# Reading the interface of a minibinder, change by change

The starting design is a 63-residue minibinder with two helices and a C-terminal tail. Its target is a beta-lactamase hydrolase-like, phosphatase-like domain protein from Saccharospirillaceae. All structures and outcomes here are unverified predictions from a structural model.

Target: MIQLIKTLLSGEKAMNWTQIAENYWVAPQLNADDIANAANQGIEVIMCNRPDGEEAGQPSAEEMKQLAGEAGLEFVFLPMQGPNFTEDYVATVKQLNADGRRVLAYCRSGNRSSILYNAATNA

Starting binder: QMSEEEARREAERRQKYLQLGAQYYKYLKDYNAGKLSKEEERKMYEIWQQLNEGWKKYPESFR

This is the structural model for those sequences.
Amino acid sequence: MIQLIKTLLSGEKAMNWTQIAENYWVAPQLNADDIANAANQGIEVIMCNRPDGEEAGQPSAEEMKQLAGEAGLEFVFLPMQGPNFTEDYVATVKQLNADGRRVLAYCRSGNRSSILYNAATNA
Amino acid sequence: QMSEEEARREAERRQKYLQLGAQYYKYLKDYNAGKLSKEEERKMYEIWQQLNEGWKKYPESFR
Repeated sequence: MIQLIKTLLSGEKAMNWTQIAENYWVAPQLNADDIANAANQGIEVIMCNRPDGEEAGQPSAEEMKQLAGEAGLEFVFLPMQGPNFTEDYVATVKQLNADGRRVLAYCRSGNRSSILYNAATNA
Repeated sequence: QMSEEEARREAERRQKYLQLGAQYYKYLKDYNAGKLSKEEERKMYEIWQQLNEGWKKYPESFR
């Protein structure tokens, strides 16, 4: 139901963002175009779950923070080494969810971002 | 390119890691509060090991 509604509203199936909850998307590495699109689609928060330096040519978290700020988006940096997250990471996701914030979270593929969100909502 | 069977196995691994992450957080919260028994601490460590061994064996599941 939620996924069908989001598909109809966006008109997009070619985006590599996956909606995993009403206000939460996960994605592979974002670029500047993704940030602009996120702002246009009503995303309020960009969450980076990717540590700096995982891949040649990877935008730094600081570069992504600057791009997000220029687009009027909040930037949250919670880097994960593999599956590893802290209680504070979960608390941050829980607070964003409780505040109804529309979040686009990313790492290299989105899988780590999914692990964190699931821990915050199914624990 | 991933075969249909490989894609199914990857989806199953991703689901397993989501569940392990949630189980890990349940223990981590109580651990930080000083509420875990010795046996529960052992279980928390075992879950952490499964996640990190999965990361070493199937790094694509954690990218």

The binder's first helix lies against the target's Phe85, Glu87 and the helix running from Asn111. Its second helix covers the target loop from Gln81 to Asn84, and its tail reaches the loop around Arg108. Each trial modifies the best design so far, the incumbent.

## Trial 1: E10M and Y24F

Predicted binding after E10M and Y24F is weaker. Both sit in the first helix, where position 10 makes no steady target contact either way. Phe24 packs on the target's Phe85 just as tyrosine does, so the contacts don't explain the decline.

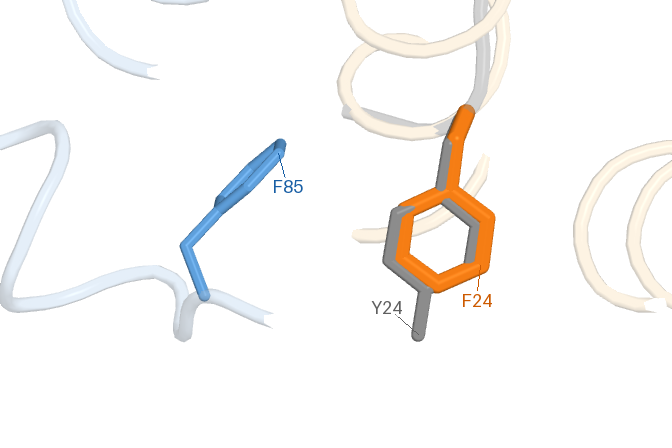
Y24F beside the target's Phe85, with the old side chain gray, the new one orange and target residues blue. Dashes in these pictures mark polar contacts in a single prediction; the text counts only contacts that most of the models share.

## Trial 2: R14Q and Q15A

Relative to the incumbent, R14Q and Q15A make a better predicted binder, and both are kept. Gln14, in the first helix, still packs on the target's Asn111 but lacks arginine's hydrogen bond to it. Position 15 has no steady contact. Shedding a positive charge near an arginine-bearing target surface may help, as may alanine's preference for helices.

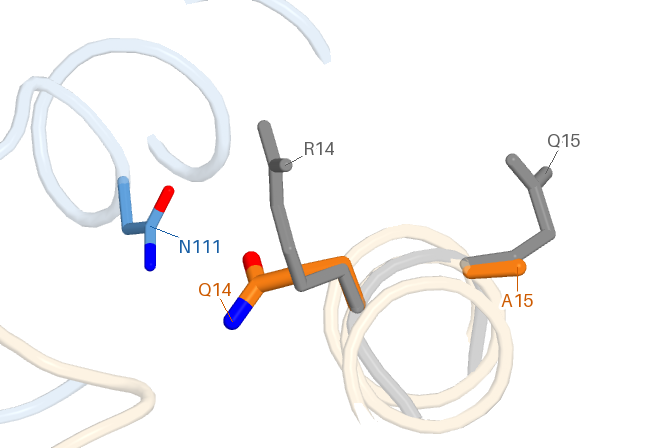
R14Q and Q15A with the target's Asn111.

## Trial 3: N52Q

With N52Q, modelled binding is enhanced, and the change carries forward. This second-helix residue keeps its hydrogen bond to the target's Asn84, while the binder's Trp48 loses its own. Glutamine's extra methylene may let the amide meet Asn84 more comfortably.

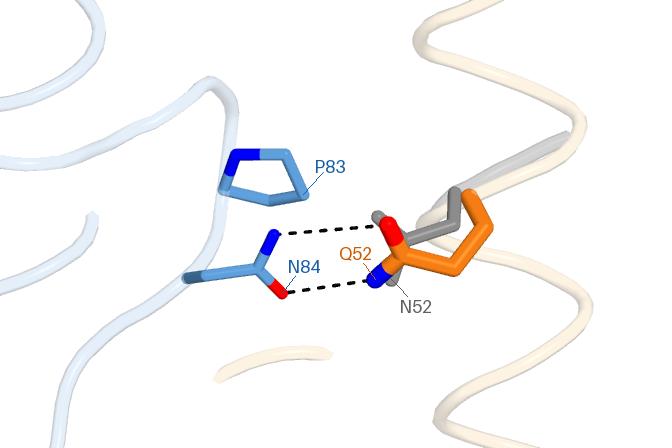
N52Q near the target's Pro83 and Asn84.

## Trial 4: F62R and R63A

F62R and R63A presumably leave the binder far inferior to the incumbent. The model cannot place it reliably. In the incumbent's tail, Phe62 packs on the target's Gly82, Pro83 and Ile115, and Arg63 lies against Arg108. A charge in that largely nonpolar Phe62 site is a plausible cause, though the pair isn't separated.

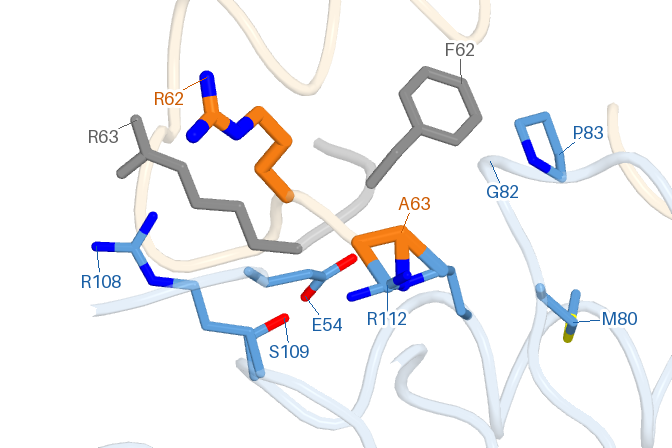
F62R and R63A among target residues including Gly82, Pro83, Arg108 and Arg112.

## Trial 5: K16A and R63G

The binder with K16A and R63G should bind more avidly, and it becomes the incumbent. Position 16, in the first helix, has no steady contact. Gly63 retains backbone hydrogen bonds to the target's Ser109 and Arg112 without holding a positive side chain against Arg108. Relieved repulsion is a reasonable inference, though K16A may contribute. The binder's Leu28 also loses its packing on Glu87.

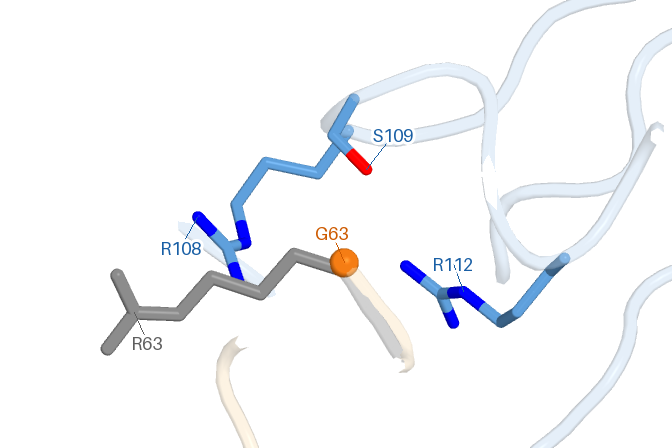
R63G with the target's Arg108, Ser109 and Arg112.

## Trial 6: W55T

Computed binding after W55T is much weaker. The second helix's tryptophan spans the target's Gln81, Gly82 and Pro83, whereas threonine reaches only Pro83. This loop seems to need a broad covering surface. The binder's Tyr24 also leaves Phe85, and a gained backbone hydrogen bond from Glu60 to the target's Asn111 doesn't compensate.

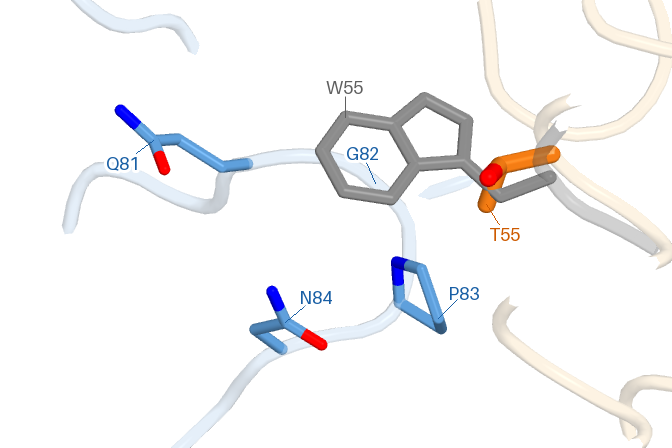
W55T over the target loop from Gln81 to Asn84.

## Trial 7: E10Q and L51E

E10Q and L51E make a far poorer predicted binder than the incumbent. Position 10 gives up only a glancing contact with the target's Asn111. Glu51, in the second helix, still packs on Pro83, but a carboxylate against a proline ring probably sheds water with little in return. The binder's Tyr24 loses Phe85, while Leu28 regains Glu87.

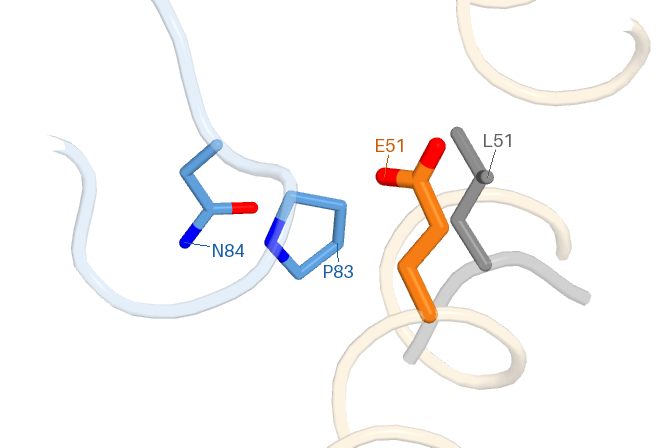
L51E beside the target's Pro83 and Asn84.

## Trial 8: Q14R and G63Q

With Q14R and G63Q, modelled binding is diminished. Arg14 recovers its hydrogen bond to the target's Asn111, and Gln63 adds packing and a backbone hydrogen bond with Arg108. Extra contacts evidently guarantee nothing. The result fits trial 2 in disfavoring Arg14, but neither trial isolates it.

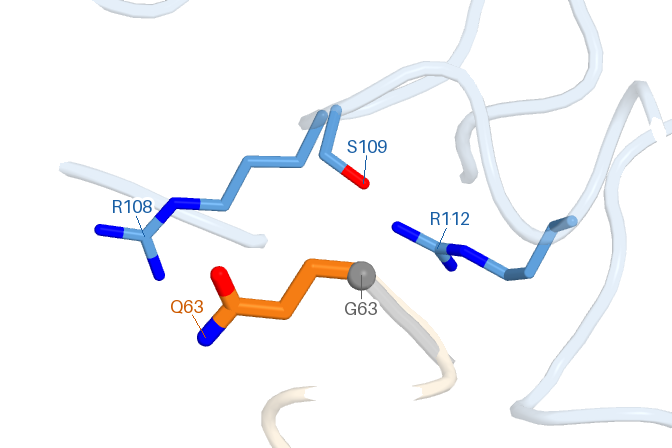
G63Q with the target's Arg108, Ser109 and Arg112.

## Trial 9: G21E and G63Q

G21E and G63Q presumably make the binder far inferior to the incumbent. No dependable pose emerges. Gly21, in the first helix, just grazes the target's Phe85 and Ala119. Since Gln63 allowed docking in trial 8, suspicion falls on forcing glutamate into this close, nonpolar spot.

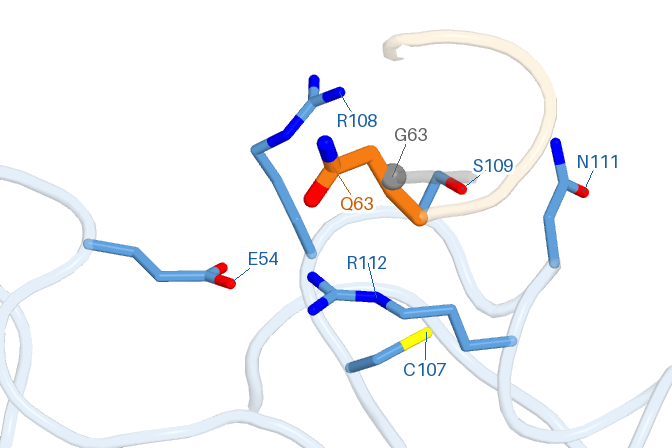
G63Q overlaid on the earlier design's pose, near target residues including Arg108, Ser109 and Arg112.

## Trial 10: G21D

The binder with G21D should bind far less avidly than the incumbent. This change alone is enough to leave the model without a trustworthy pose. Glycine's light contact with the target's Phe85 and Ala119 probably marks a tight fit, with no room for a charged side chain.

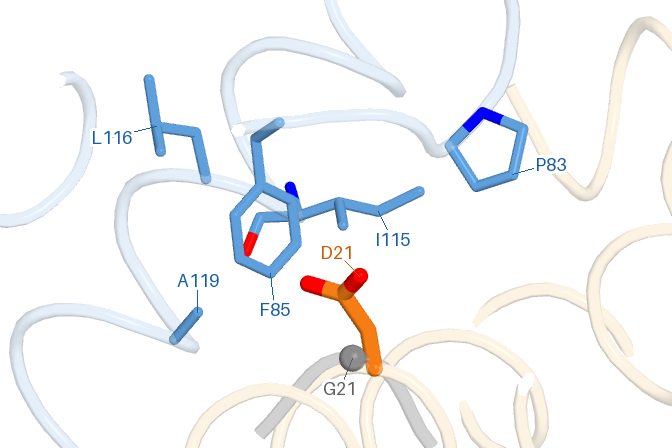
G21D overlaid on the earlier design's pose, facing the target's Pro83, Phe85, Ile115, Leu116 and Ala119.

## Trial 11: L28W and W55F

Predicted binding after L28W and W55F is much weaker. Phe55 keeps tryptophan's partners on the target loop, while position 28, in the first helix, moves from the target's Thr86 to Glu87. The binder's Tyr24 loses Phe85 and Tyr25 loses Lys94. Bulky Trp28 may displace that helix, though the smaller ring at 55 could also cost something.

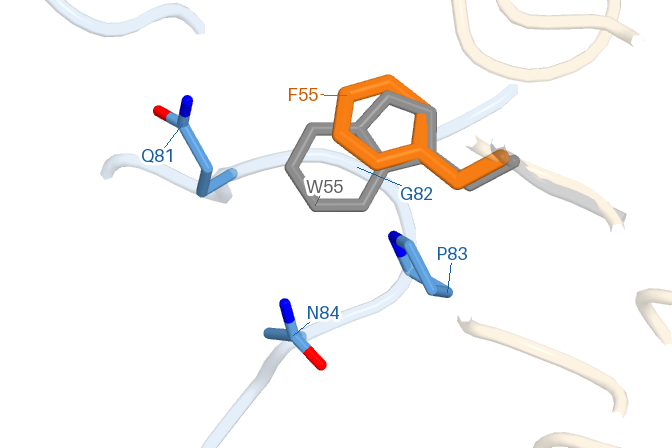
W55F over the target loop from Gln81 to Asn84.

## Trial 12: Y17F and Y25K

Relative to the incumbent, Y17F and Y25K make a much poorer predicted binder. Its placement becomes uncertain. In the incumbent's first helix, Tyr17 merely brushes the target's Ile115, but Tyr25 packs on Phe85, Glu87, Val90, Lys94, Ala119 and Ala123. Lysine is the likelier problem, since it lacks the ring and would bring like charge toward Lys94.

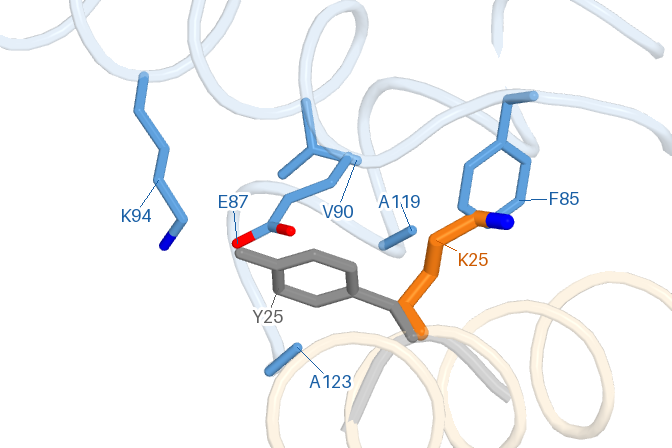
Y25K overlaid on the earlier design's pose, among target residues including Phe85, Val90 and Lys94.

## Trial 13: E10Y

With E10Y, modelled binding is essentially unaffected, so the incumbent stays. Tyr10 turns a marginal contact with the target's Asn111 into a hydrogen bond, but the binder's Gln14 stops packing there. It looks like an even trade.

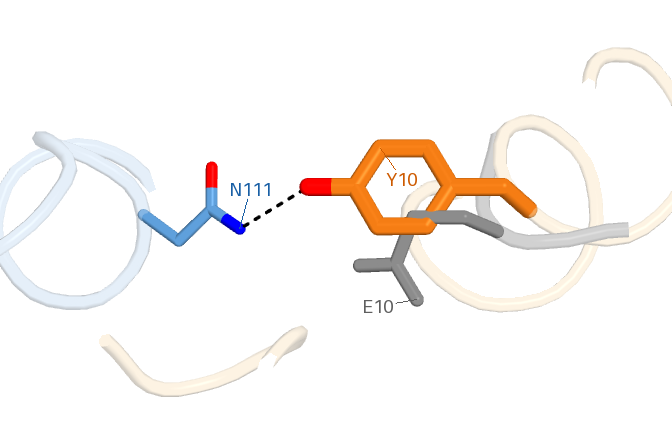
E10Y beside the target's Asn111.

## Trial 14: G21K and N32E

G21K and N32E presumably leave the binder far inferior to the incumbent. The model finds no convincing arrangement. Lysine would crowd the glycine site, while Glu32 replaces a first-helix hydrogen bond to the target's Glu87 with a like charge. Either could be responsible.

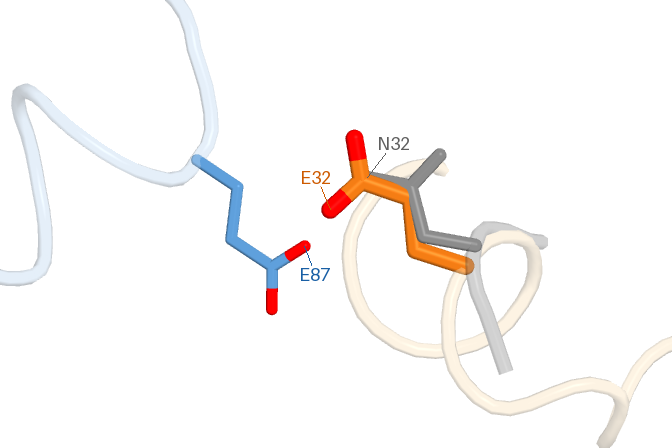
N32E overlaid on the earlier design's pose, beside the target's Glu87.

## Trial 15: G21V and N32R

The binder with G21V and N32R should bind much less avidly. Again the pose is unresolved. Arg32 could in principle pair with the target's Glu87, and valine is uncharged, which hints that bulk alone is troublesome at 21. A poor fit for arginine remains possible.

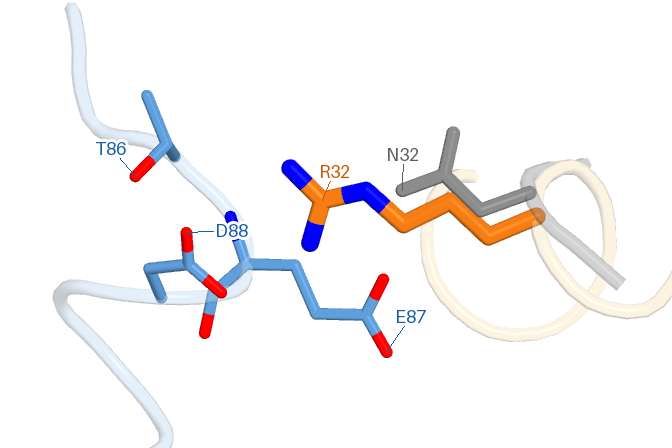
N32R overlaid on the earlier design's pose, near the target's Thr86, Glu87 and Asp88.

## Trial 16: F62N

Computed binding after F62N is far weaker. The binder has no reliable position on the target. Small, polar asparagine probably cannot replace the ring's packing on the target's Gly82, Pro83 and Ile115. Together with trial 4, this suggests that Phe62 anchors the tail.

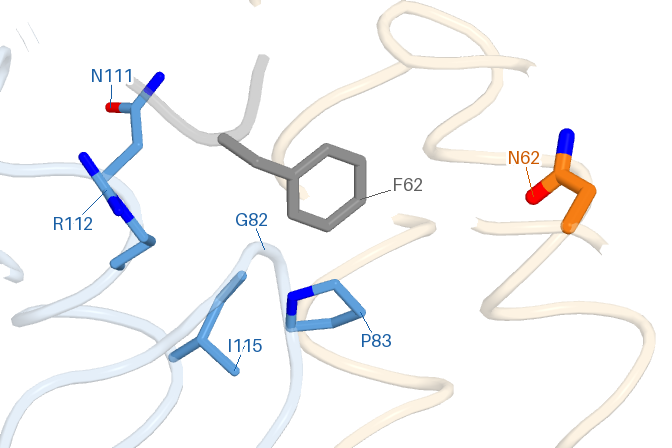
F62N overlaid on the earlier design's pose, among the target's Gly82, Pro83, Asn111, Arg112 and Ile115.

## The resulting design

The best design comes from trial 5 and carries R14Q, Q15A, K16A, N52Q and R63G. Its interface is modelled with confidence, and it is predicted to bind far better than the start.

Final binder: QMSEEEARREAERQAAYLQLGAQYYKYLKDYNAGKLSKEEERKMYEIWQQLQEGWKKYPESFG

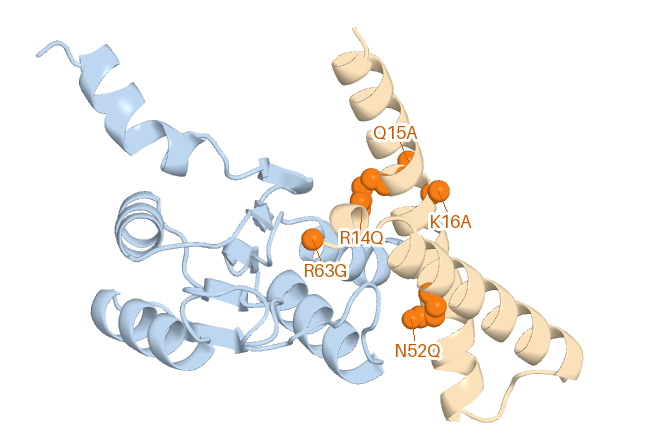
The whole final complex, with the target pale blue, the binder pale orange and side chains that differ from the start as orange spheres.

## What this target wants

The predictions favor large aromatics on the binder: Trp55 over the target's Gln81 to Pro83, Phe62 against Pro83 and Ile115, and probably Tyr25 by Phe85 and Val90. They also favor keeping glycine at 21. The binder's Leu18, Tyr24, Leu28 and Leu51 supply further packing, though none is tested alone.

At the polar contacts, the favored design uses neutral amides: Gln52 for the target's Asn84 and, less certainly, Gln14 for Asn111 and Asn32 for Glu87. At 63, glycine suffices for backbone hydrogen bonds to Ser109 and Arg112.

The predictions argue against charge or bulk at 21, small polar residues at 55 or 62, and probably acid at 51 or positive charge beside the target's Arg108.